# Substitutions in an antibody Fv modelled against UPF0342 protein AXF21_01340

A methionine on a helix of the target, UPF0342 protein AXF21_01340, lay among the side chains of the starting antibody's CDR-H3 loop. All structures and binding outcomes described here were estimated by computation, and none was measured.

Target sequence: MNVYDTAHNLANAIKESQEYKDYAALKEKIDANPELSGMMKDFESKQLDLQTRQMVGEEVTEDAQKTVQELYAIVMKDPSAAAYLQAQMRFSIMMNDVYKILGDAMGIGNPQ

Starting design: VH: EVTLKESGPALVKPTQTLTLTCTFSGFSLDTPGSGVGWIRQPPGKALEWLANILSDDGKFYNPSLKNRLTISKDTSKNQVVLTMTNMDPVDTATYYCARTNKIAILVWGQGTMVTVSS VL: DIQMTQSPSSLSASVGDRVTITCLASEDFNTTVAWYQQKPGKAPKLLIYATDRLLSGVPSRFSGSGSGTDYTLTISSLQPEDFATYYCQQMWFWIATFGGGTKVEIK

This is the structural model for those sequences.
């Protein structure tokens, strides 16, 4: 068994998966609409910033929370944006599972 | 107020297994996008990341430490445990646990010094 | 393998000096960099996340910038409390890599 051939086969299998195909197609659709793409990036950036500040223990203003909620509501009115966020989550779950399989096989992850 | 505290032995003999416990407060490790990790620093040297464990039980390890590391969590006790096998004097370092997200290491414990010697 | 090359490894500066620290990633993983300050005998503290976002309480004389493989931390007017070691760090899919550190000393 050739490790490098097997690694290429895994990469190809990921690219042929429904999870990746759905994510990639929806990302392309979002990117083709500059206004929606800009709003999605703005939402994702503000959401990450809000989360990060909360996790470091900073007090987050009610205005900052409302801004993120309003952006989410606007973005979710577009069916493609809603589908994209779900596809992004499914692809991320699959990639985490692939990492767990590799880690478990090599004893890098939790053996139990 | 988010705090983390490391506990474990200060002295370990070569070949022994090190077990470190991180006890944290001010948050739960059950929120998506949240993690707890371990970082070490040999005296006078740079920081070296060791492992992360996520709220969904995802585990990630420094590849250069092969299969010497095991990370686990007990969400009910707000604890994360790191086990490192086959300790060697070069593993002498201060070990930190920390709250992490997908882009940074956010809040650090004060660290615990572990010396590996005969 | 992701590698972060941080430069300089040390520098000497006077209070009021402008200090620039650089961090080079071995590959562009389309991600961001975080910066940490560490004083002797203390744990590191996060200063900047997402390349250019300052935490509350971090003085505005600190700034971060960069993209791709090249990132910088700048201190516009060095103060006595800024003498410390600084680290850059990049996260790729929950795997973190630190730079080698930059020790900022009194001239």
């Amino acid at each position: 068994m050739n490790v490098y051939d097997t690694a290429h086969n895994l990469a190809n299998a990921i690219k042929e998966s429904q999870e990746y195909k759905d994510y990639a197609a929806l990302k392309e659709k979002i990117d083709a609409n500059p206004e929606l793409s800009g709003m999605m990036k703005d939402f994702e950036s503000k959401q990450l910033d809000l989360q990060t500040r909360q996790m470091v223990g900073e007090e987050v203003t009610e205005d900052a929370q409302k801004t993120v909620q309003e952006l989410y509501a606007i973005v979710m009115k577009d069916p493609s944006a809603a589908a994209y966020l779900q596809a992004q989550m499914r692809f991320s779950i699959m990639m985490n599972d692939v990492y767990k399989i590799l880690g478990d096989a090599m004893g890098i992850g939790n053996p139990q | 107020e988010v705090t983390l505290k490391e506990s474990g032995p200060a002295l370990v003999k070569p070949t022994q297994t090190l077990t470190l416990t991180c006890t944290f407060s001010g948050f739960s490790l059950d929120t998506p996008g949240s993690g707890v990790g371990w970082i070490r620093q040999p005296p006078g040297k740079a920081l070296e990341w060791l492992a992360n464990i996520l709220s969904d039980d995802g585990k990630f390890y420094n590849p250069s430490l092969k299969n010497r590391l095991t990370i686990s969590k007990d969400t009910s006790k707000n604890q994360v445990v790191l086990t490192m096998t086959n300790m060697d004097p070069v593993d002498t370092a201060t070990y930190y646990c920390a709250r992490t997200n997908k882009i940074a290491i956010l809040v650090w414990g004060q660290g615990t010094m572990v010396t590996v010697s005969s | 393998d992701i590698q972060m090359t941080q430069s300089p490894s040390s520098l000497s500066a006077s209070v009021g000096d402008r200090v620039t620290i650089t961090c080079l990633a071995s590959e562009d993983f389309n991600t961001t960099v975080a910066w940490y300050q560490q004083k002797p005998g203390k744990a590191p503290k996060l200063l900047i996340y997402a390349t250019d976002r300052l935490l509350s309480g971090v003085p505005s004389r600190f700034s971060g910038s960069g993209s791709g493989t090249d990132y910088t931390l700048t201190i516009s007017s060095l103060q006595p409390e800024d003498f410390a070691t600084y680290y850059c760090q990049q996260m790729w899919f929950w795997i973190a890599t630190f730079g080698g550190g930059t020790k900022v000393e009194i001239k």

Heavy- and light-chain residues carry the prefixes H: and L:, and target residues have none. Numbering is sequential along each chain and follows no antibody scheme.

The methionine, M55, belonged to a stretch including L48, D49, T52, R53, V56 and E58, which met CDR-H3 and the region around CDR-L2. A second patch, around Y99 and I108, faced CDR-H2.

1. Substituting D to T at position H:56, G to Q at H:58, F to M at H:60 and V to Y at H:107 gave a candidate predicted to bind far worse than the start. H:F60 had rested against Y99, and H:V107 against V56. A bulky tyrosine may have crowded V56, but the candidate could not be placed reliably, so the cause remained uncertain.

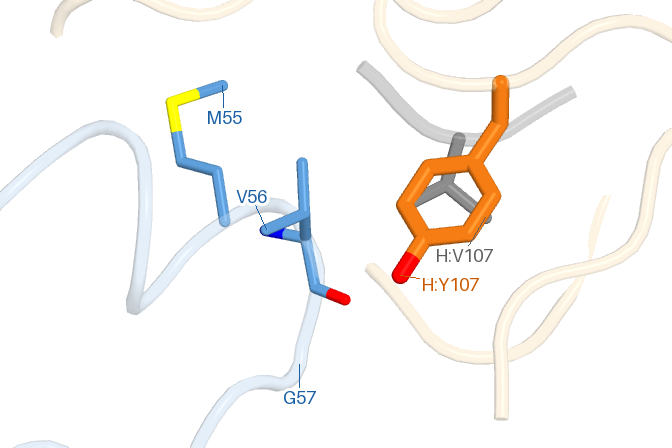
V to Y at position H:107 near M55, V56 and G57, with the old side chain gray, the new one orange and target residues blue. In every panel, a dashed line is a polar contact in that particular model; a bond that most other predictions lack is treated as absent in the text.

2. On its own, R to A at position H:99 came out behind the start in the prediction. The arginine had lain against M55 and hydrogen-bonded to its backbone. No dependable pose emerged, but alanine has neither that reach nor a side-chain donor, which probably explained the loss.

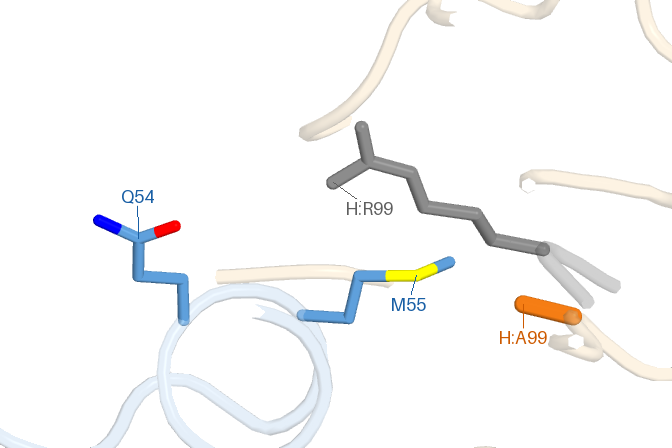
R to A at position H:99, with target Q54 and M55.

3. With F to Y at position H:60, I to L at H:103, L to E at H:106 and F to L at L:93, predicted binding was far worse than at the start. Both phenylalanines had touched Y99, while H:I103 met L48 and H:L106 covered M55 and V56. Burying glutamate against that nonpolar pair was a plausible penalty, though the new arrangement was unresolved.

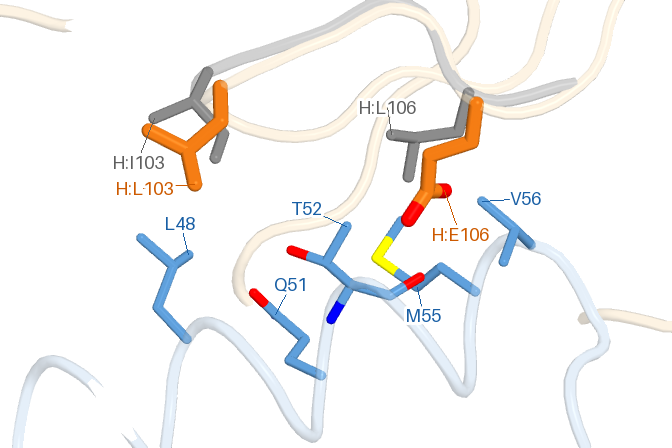
I to L at position H:103 and L to E at H:106, laid onto the earlier pose beside target L48, Q51, T52, M55 and V56.

4. Pairing D to N at position H:56 with F to N at L:93 gave a candidate predicted to bind better, and it became the best design so far. The aspartate had only grazed N96 and K100, whereas the neutral asparagine settled against N96. L:N93 gave up the phenylalanine's contact with Y99. The amide pairing at N96 may have outweighed that loss, but neither substitution was tested alone.

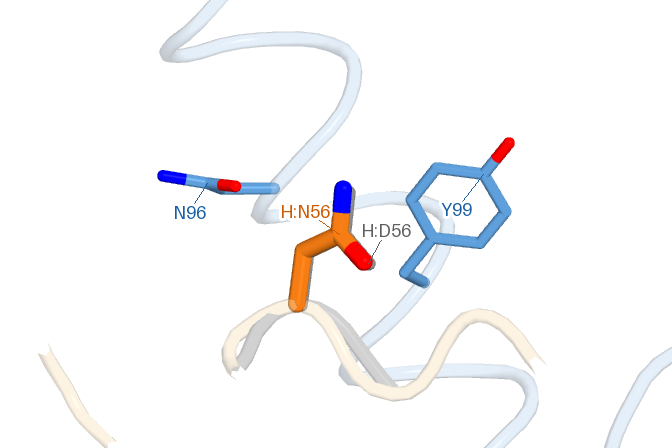
D to N at position H:56 near target N96 and Y99, with the old binder laid onto the new pose.

5. Together, G to E at position H:58, K to H at H:59, T to V at H:100 and R to K at L:53 came out ahead of candidate 4 in the prediction. H:E58 reached Y99, which glycine had not, and the histidine ring rested on I108, which lysine had merely brushed. H:N56 also gained a hydrogen bond to N96. Contacts at H:100 and L:53 were marginal before and after, suggesting that the gain came from CDR-H2. All four substitutions were carried forward.

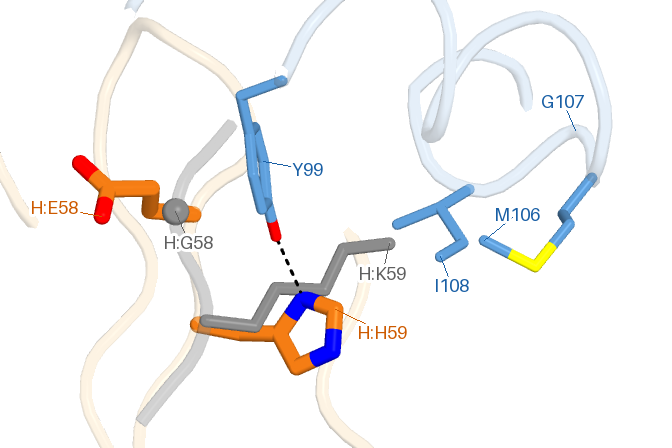
K to H at position H:59 and G to E at H:58, with target Y99, M106, G107 and I108.

6. A candidate carrying N to K at position H:56, V to M at H:107, K to N at L:53 and S to W at L:56 was predicted to bind far worse than candidate 5. H:N56 had hydrogen-bonded to N96, and L:S56 to E58 through both backbone and side chain. Larger replacements may have disrupted these close polar contacts, although there was no trustworthy pose to check.

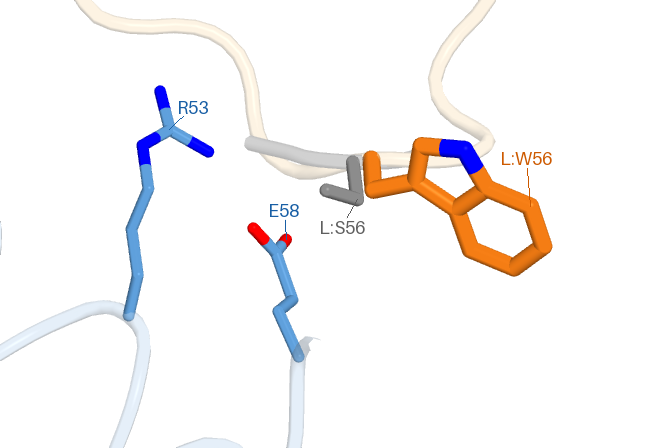
S to W at position L:56, with target R53 and E58.

7. Combining H to K at position H:59 with L to A at H:106 left the design far behind candidate 5 in the prediction. Lysine lost the packing against I108, alanine kept M55 but no longer reached V56, and the hydrogen bond from H:N56 to N96 disappeared. New hydrogen bonds to Q51 apparently did not compensate.

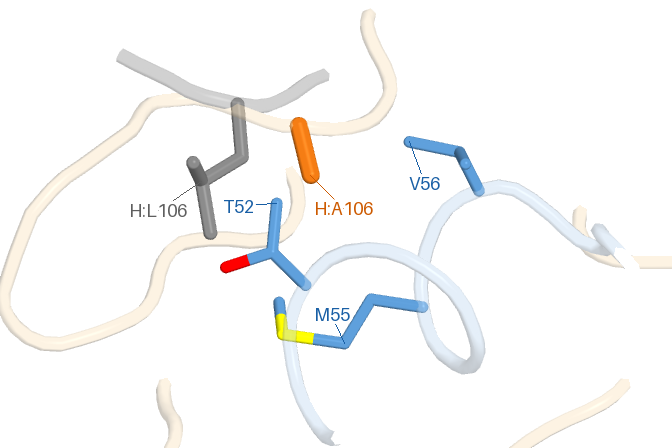
L to A at position H:106, with target T52, M55 and V56.

8. Reverting E to G at position H:58 and H to K at H:59 made predicted binding worse than that of candidate 5. Packing against Y99 and I108 was lost at these positions, although lysine found G109 and hydrogen-bonded to the G107 backbone. This supported the value of the glutamate and histidine as a pair, without separating them.

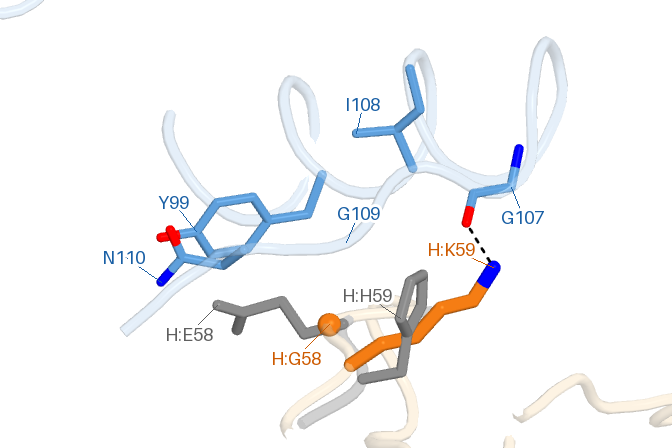
H to K at position H:59 and E to G at H:58, with target Y99 and G107 through N110.

9. The candidate with G to R at position H:33 and E to I at H:58 was predicted to bind worse than the best design so far. Arginine only skimmed Q51. Isoleucine still lay against Y99, but neighbouring H:H59 lost its hold on I108, so covering the tyrosine was apparently not enough.

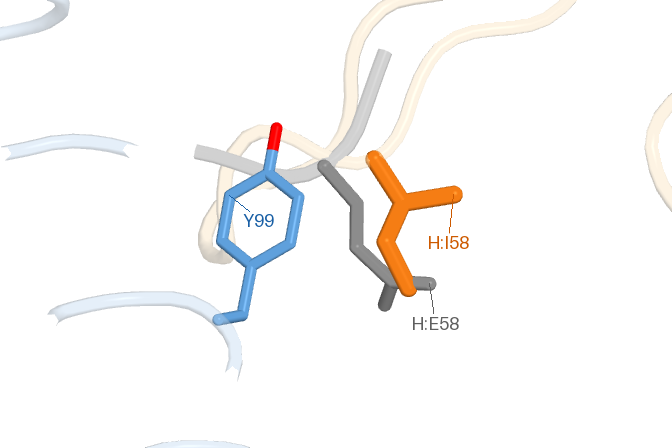
E to I at position H:58, with target Y99.

10. The prediction put S to F at position H:55, N to L at H:56, E to G at H:58 and I to L at H:103, taken together, behind candidate 5. H:L56 touched N96 and Y99 but could not supply the amide's hydrogen bond. H:F55 and H:G58 found no lasting partner, while H:L103 kept contact with L48. Packing also lapsed between H:H59 and I108 and between L:L55 and V56, so the cost may have been spread widely.

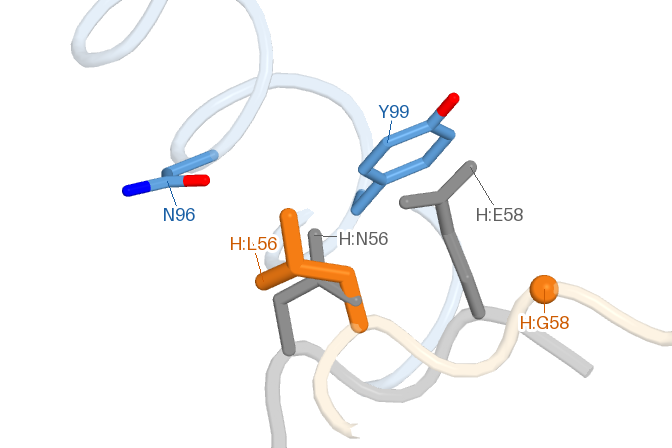
N to L at position H:56 and E to G at H:58, with target N96 and Y99.

11. A single substitution, N to R at position H:56, came out behind candidate 5 in the prediction. Arginine traded the hydrogen bond with N96 for a salt bridge with D97. The pose shifted, taking H:E58 from Y99 to N96 and costing H:N101 its packing against M55. The longer side chain seemed to gain its charged partner at the expense of the surrounding fit.

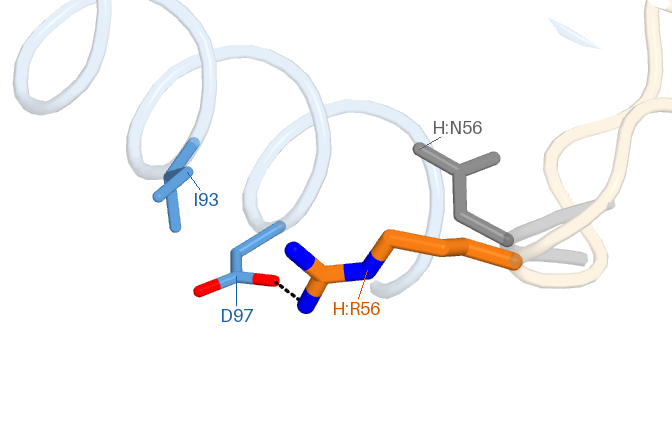
N to R at position H:56 near target I93 and D97, with the old binder laid onto the new pose.

12. After G to Y at position H:33, S to W at H:34, N to E at H:56 and D to Y at H:57, the antibody was predicted to bind far worse than the best design so far. H:D57 had sat near the like-charged D104, so replacing it might have eased repulsion. However, large rings replaced small residues beside M55, and N96 lost its amide partner. Crowding was plausible but unconfirmed, since no reliable pose emerged.

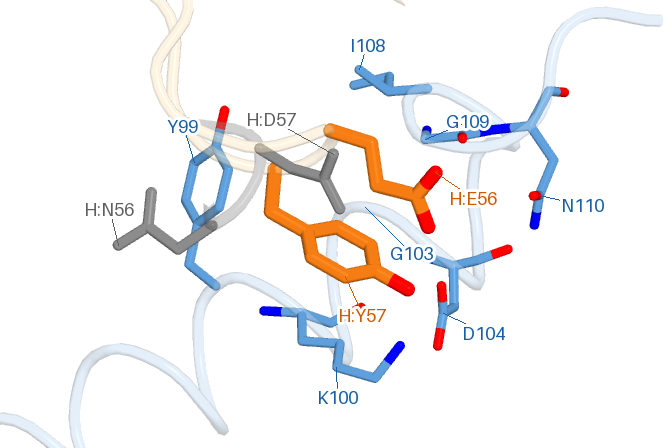
D to Y at position H:57 and N to E at H:56, laid onto the earlier pose near target Y99, K100, D104 and I108.

13. Changing L to E at position H:106 and Y to Q at L:49 put the candidate far behind candidate 5 in the prediction. The framework tyrosine had lain across D49, T52 and R53, hydrogen-bonding to D49 and R53. Glutamine lacks its broad ring, and glutamate is a poor chemical match for M55 and V56. With the new pose uncertain, either or both could have been responsible.

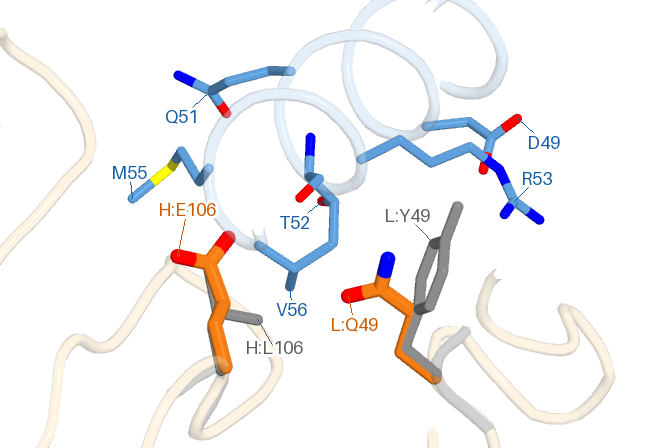
Y to Q at position L:49 and L to E at H:106, laid onto the earlier pose near target D49, T52, R53, M55 and V56.

14. With E to G at position H:58, F to H at H:60, K to S at H:102 and I to V at H:103, the design was predicted to bind worse than candidate 5. Lysine and isoleucine had both pressed against L48, which their shorter replacements hardly reached. H:G58 and H:H60 made only glancing contact with Y99. Thinner packing on both patches was the likely cost.

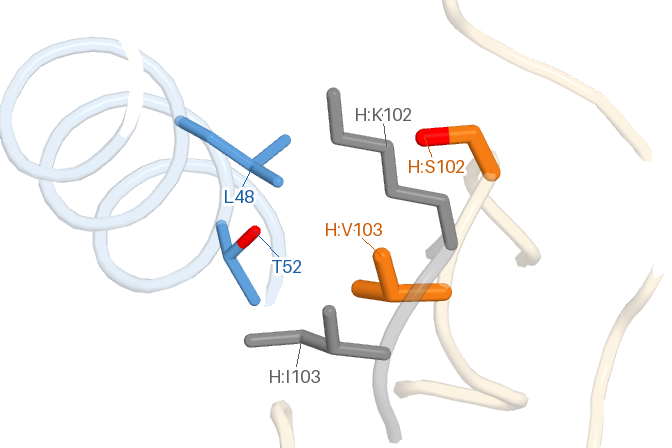
I to V at position H:103 and K to S at H:102, with target L48 and T52.

15. Made alone, S to G at position H:34 came out ahead of candidate 5 in the prediction and was kept. Both residues scarcely touched M55, so local contacts did not explain the gain. Elsewhere, the H:T75 backbone acquired a hydrogen bond to N110, perhaps because flexible glycine let the antibody settle differently.

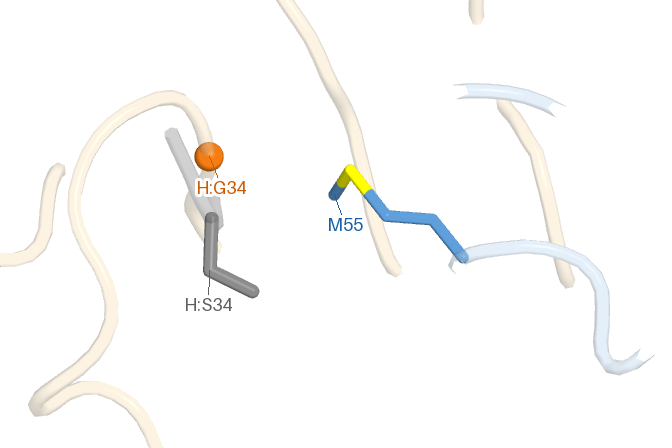
S to G at position H:34, with target M55.

Candidate 15 was the best overall, combining its glycine with the substitutions of candidates 4 and 5. It was predicted to bind far better than the start, with moderate confidence in the modelled interface.

Final design: VH: EVTLKESGPALVKPTQTLTLTCTFSGFSLDTPGGGVGWIRQPPGKALEWLANILSNDEHFYNPSLKNRLTISKDTSKNQVVLTMTNMDPVDTATYYCARVNKIAILVWGQGTMVTVSS VL: DIQMTQSPSSLSASVGDRVTITCLASEDFNTTVAWYQQKPGKAPKLLIYATDKLLSGVPSRFSGSGSGTDYTLTISSLQPEDFATYYCQQMWNWIATFGGGTKVEIK

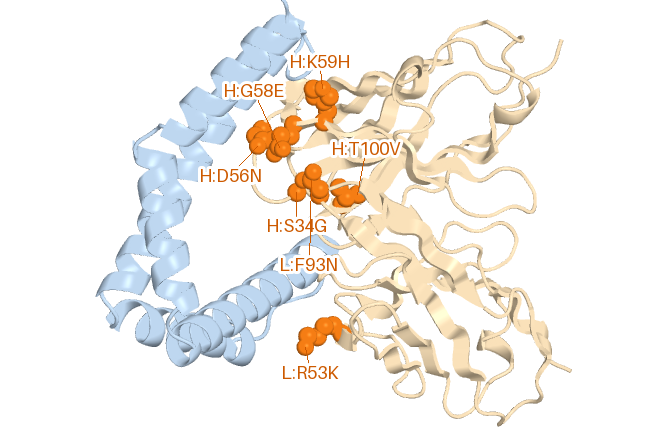
The whole final complex, with the target pale blue, the binder pale orange and side chains that differ from the start as orange spheres.

Around M55, the predictions favored keeping the original contacts: aliphatic H:L106 on M55 and V56, H:V107 on V56, arginine at H:99 reaching the M55 backbone, and side chains at H:102 and H:103 long enough to meet L48. Alongside them, aromatic L:Y49 bonded to D49 and R53, and small, polar L:S56 to E58. Of these positions, only H:99 was tested alone.

On the second patch, the predictions favored a neutral amide at H:56 for N96, with glutamate at H:58 against Y99 and histidine at H:59 against I108. They also preferred glycine to serine at H:34. They disfavored arginine at H:56 despite its salt bridge, as well as combinations that put charge at H:106, shortened the side chains covering L48 or V56, or placed large rings where small residues bordered the target.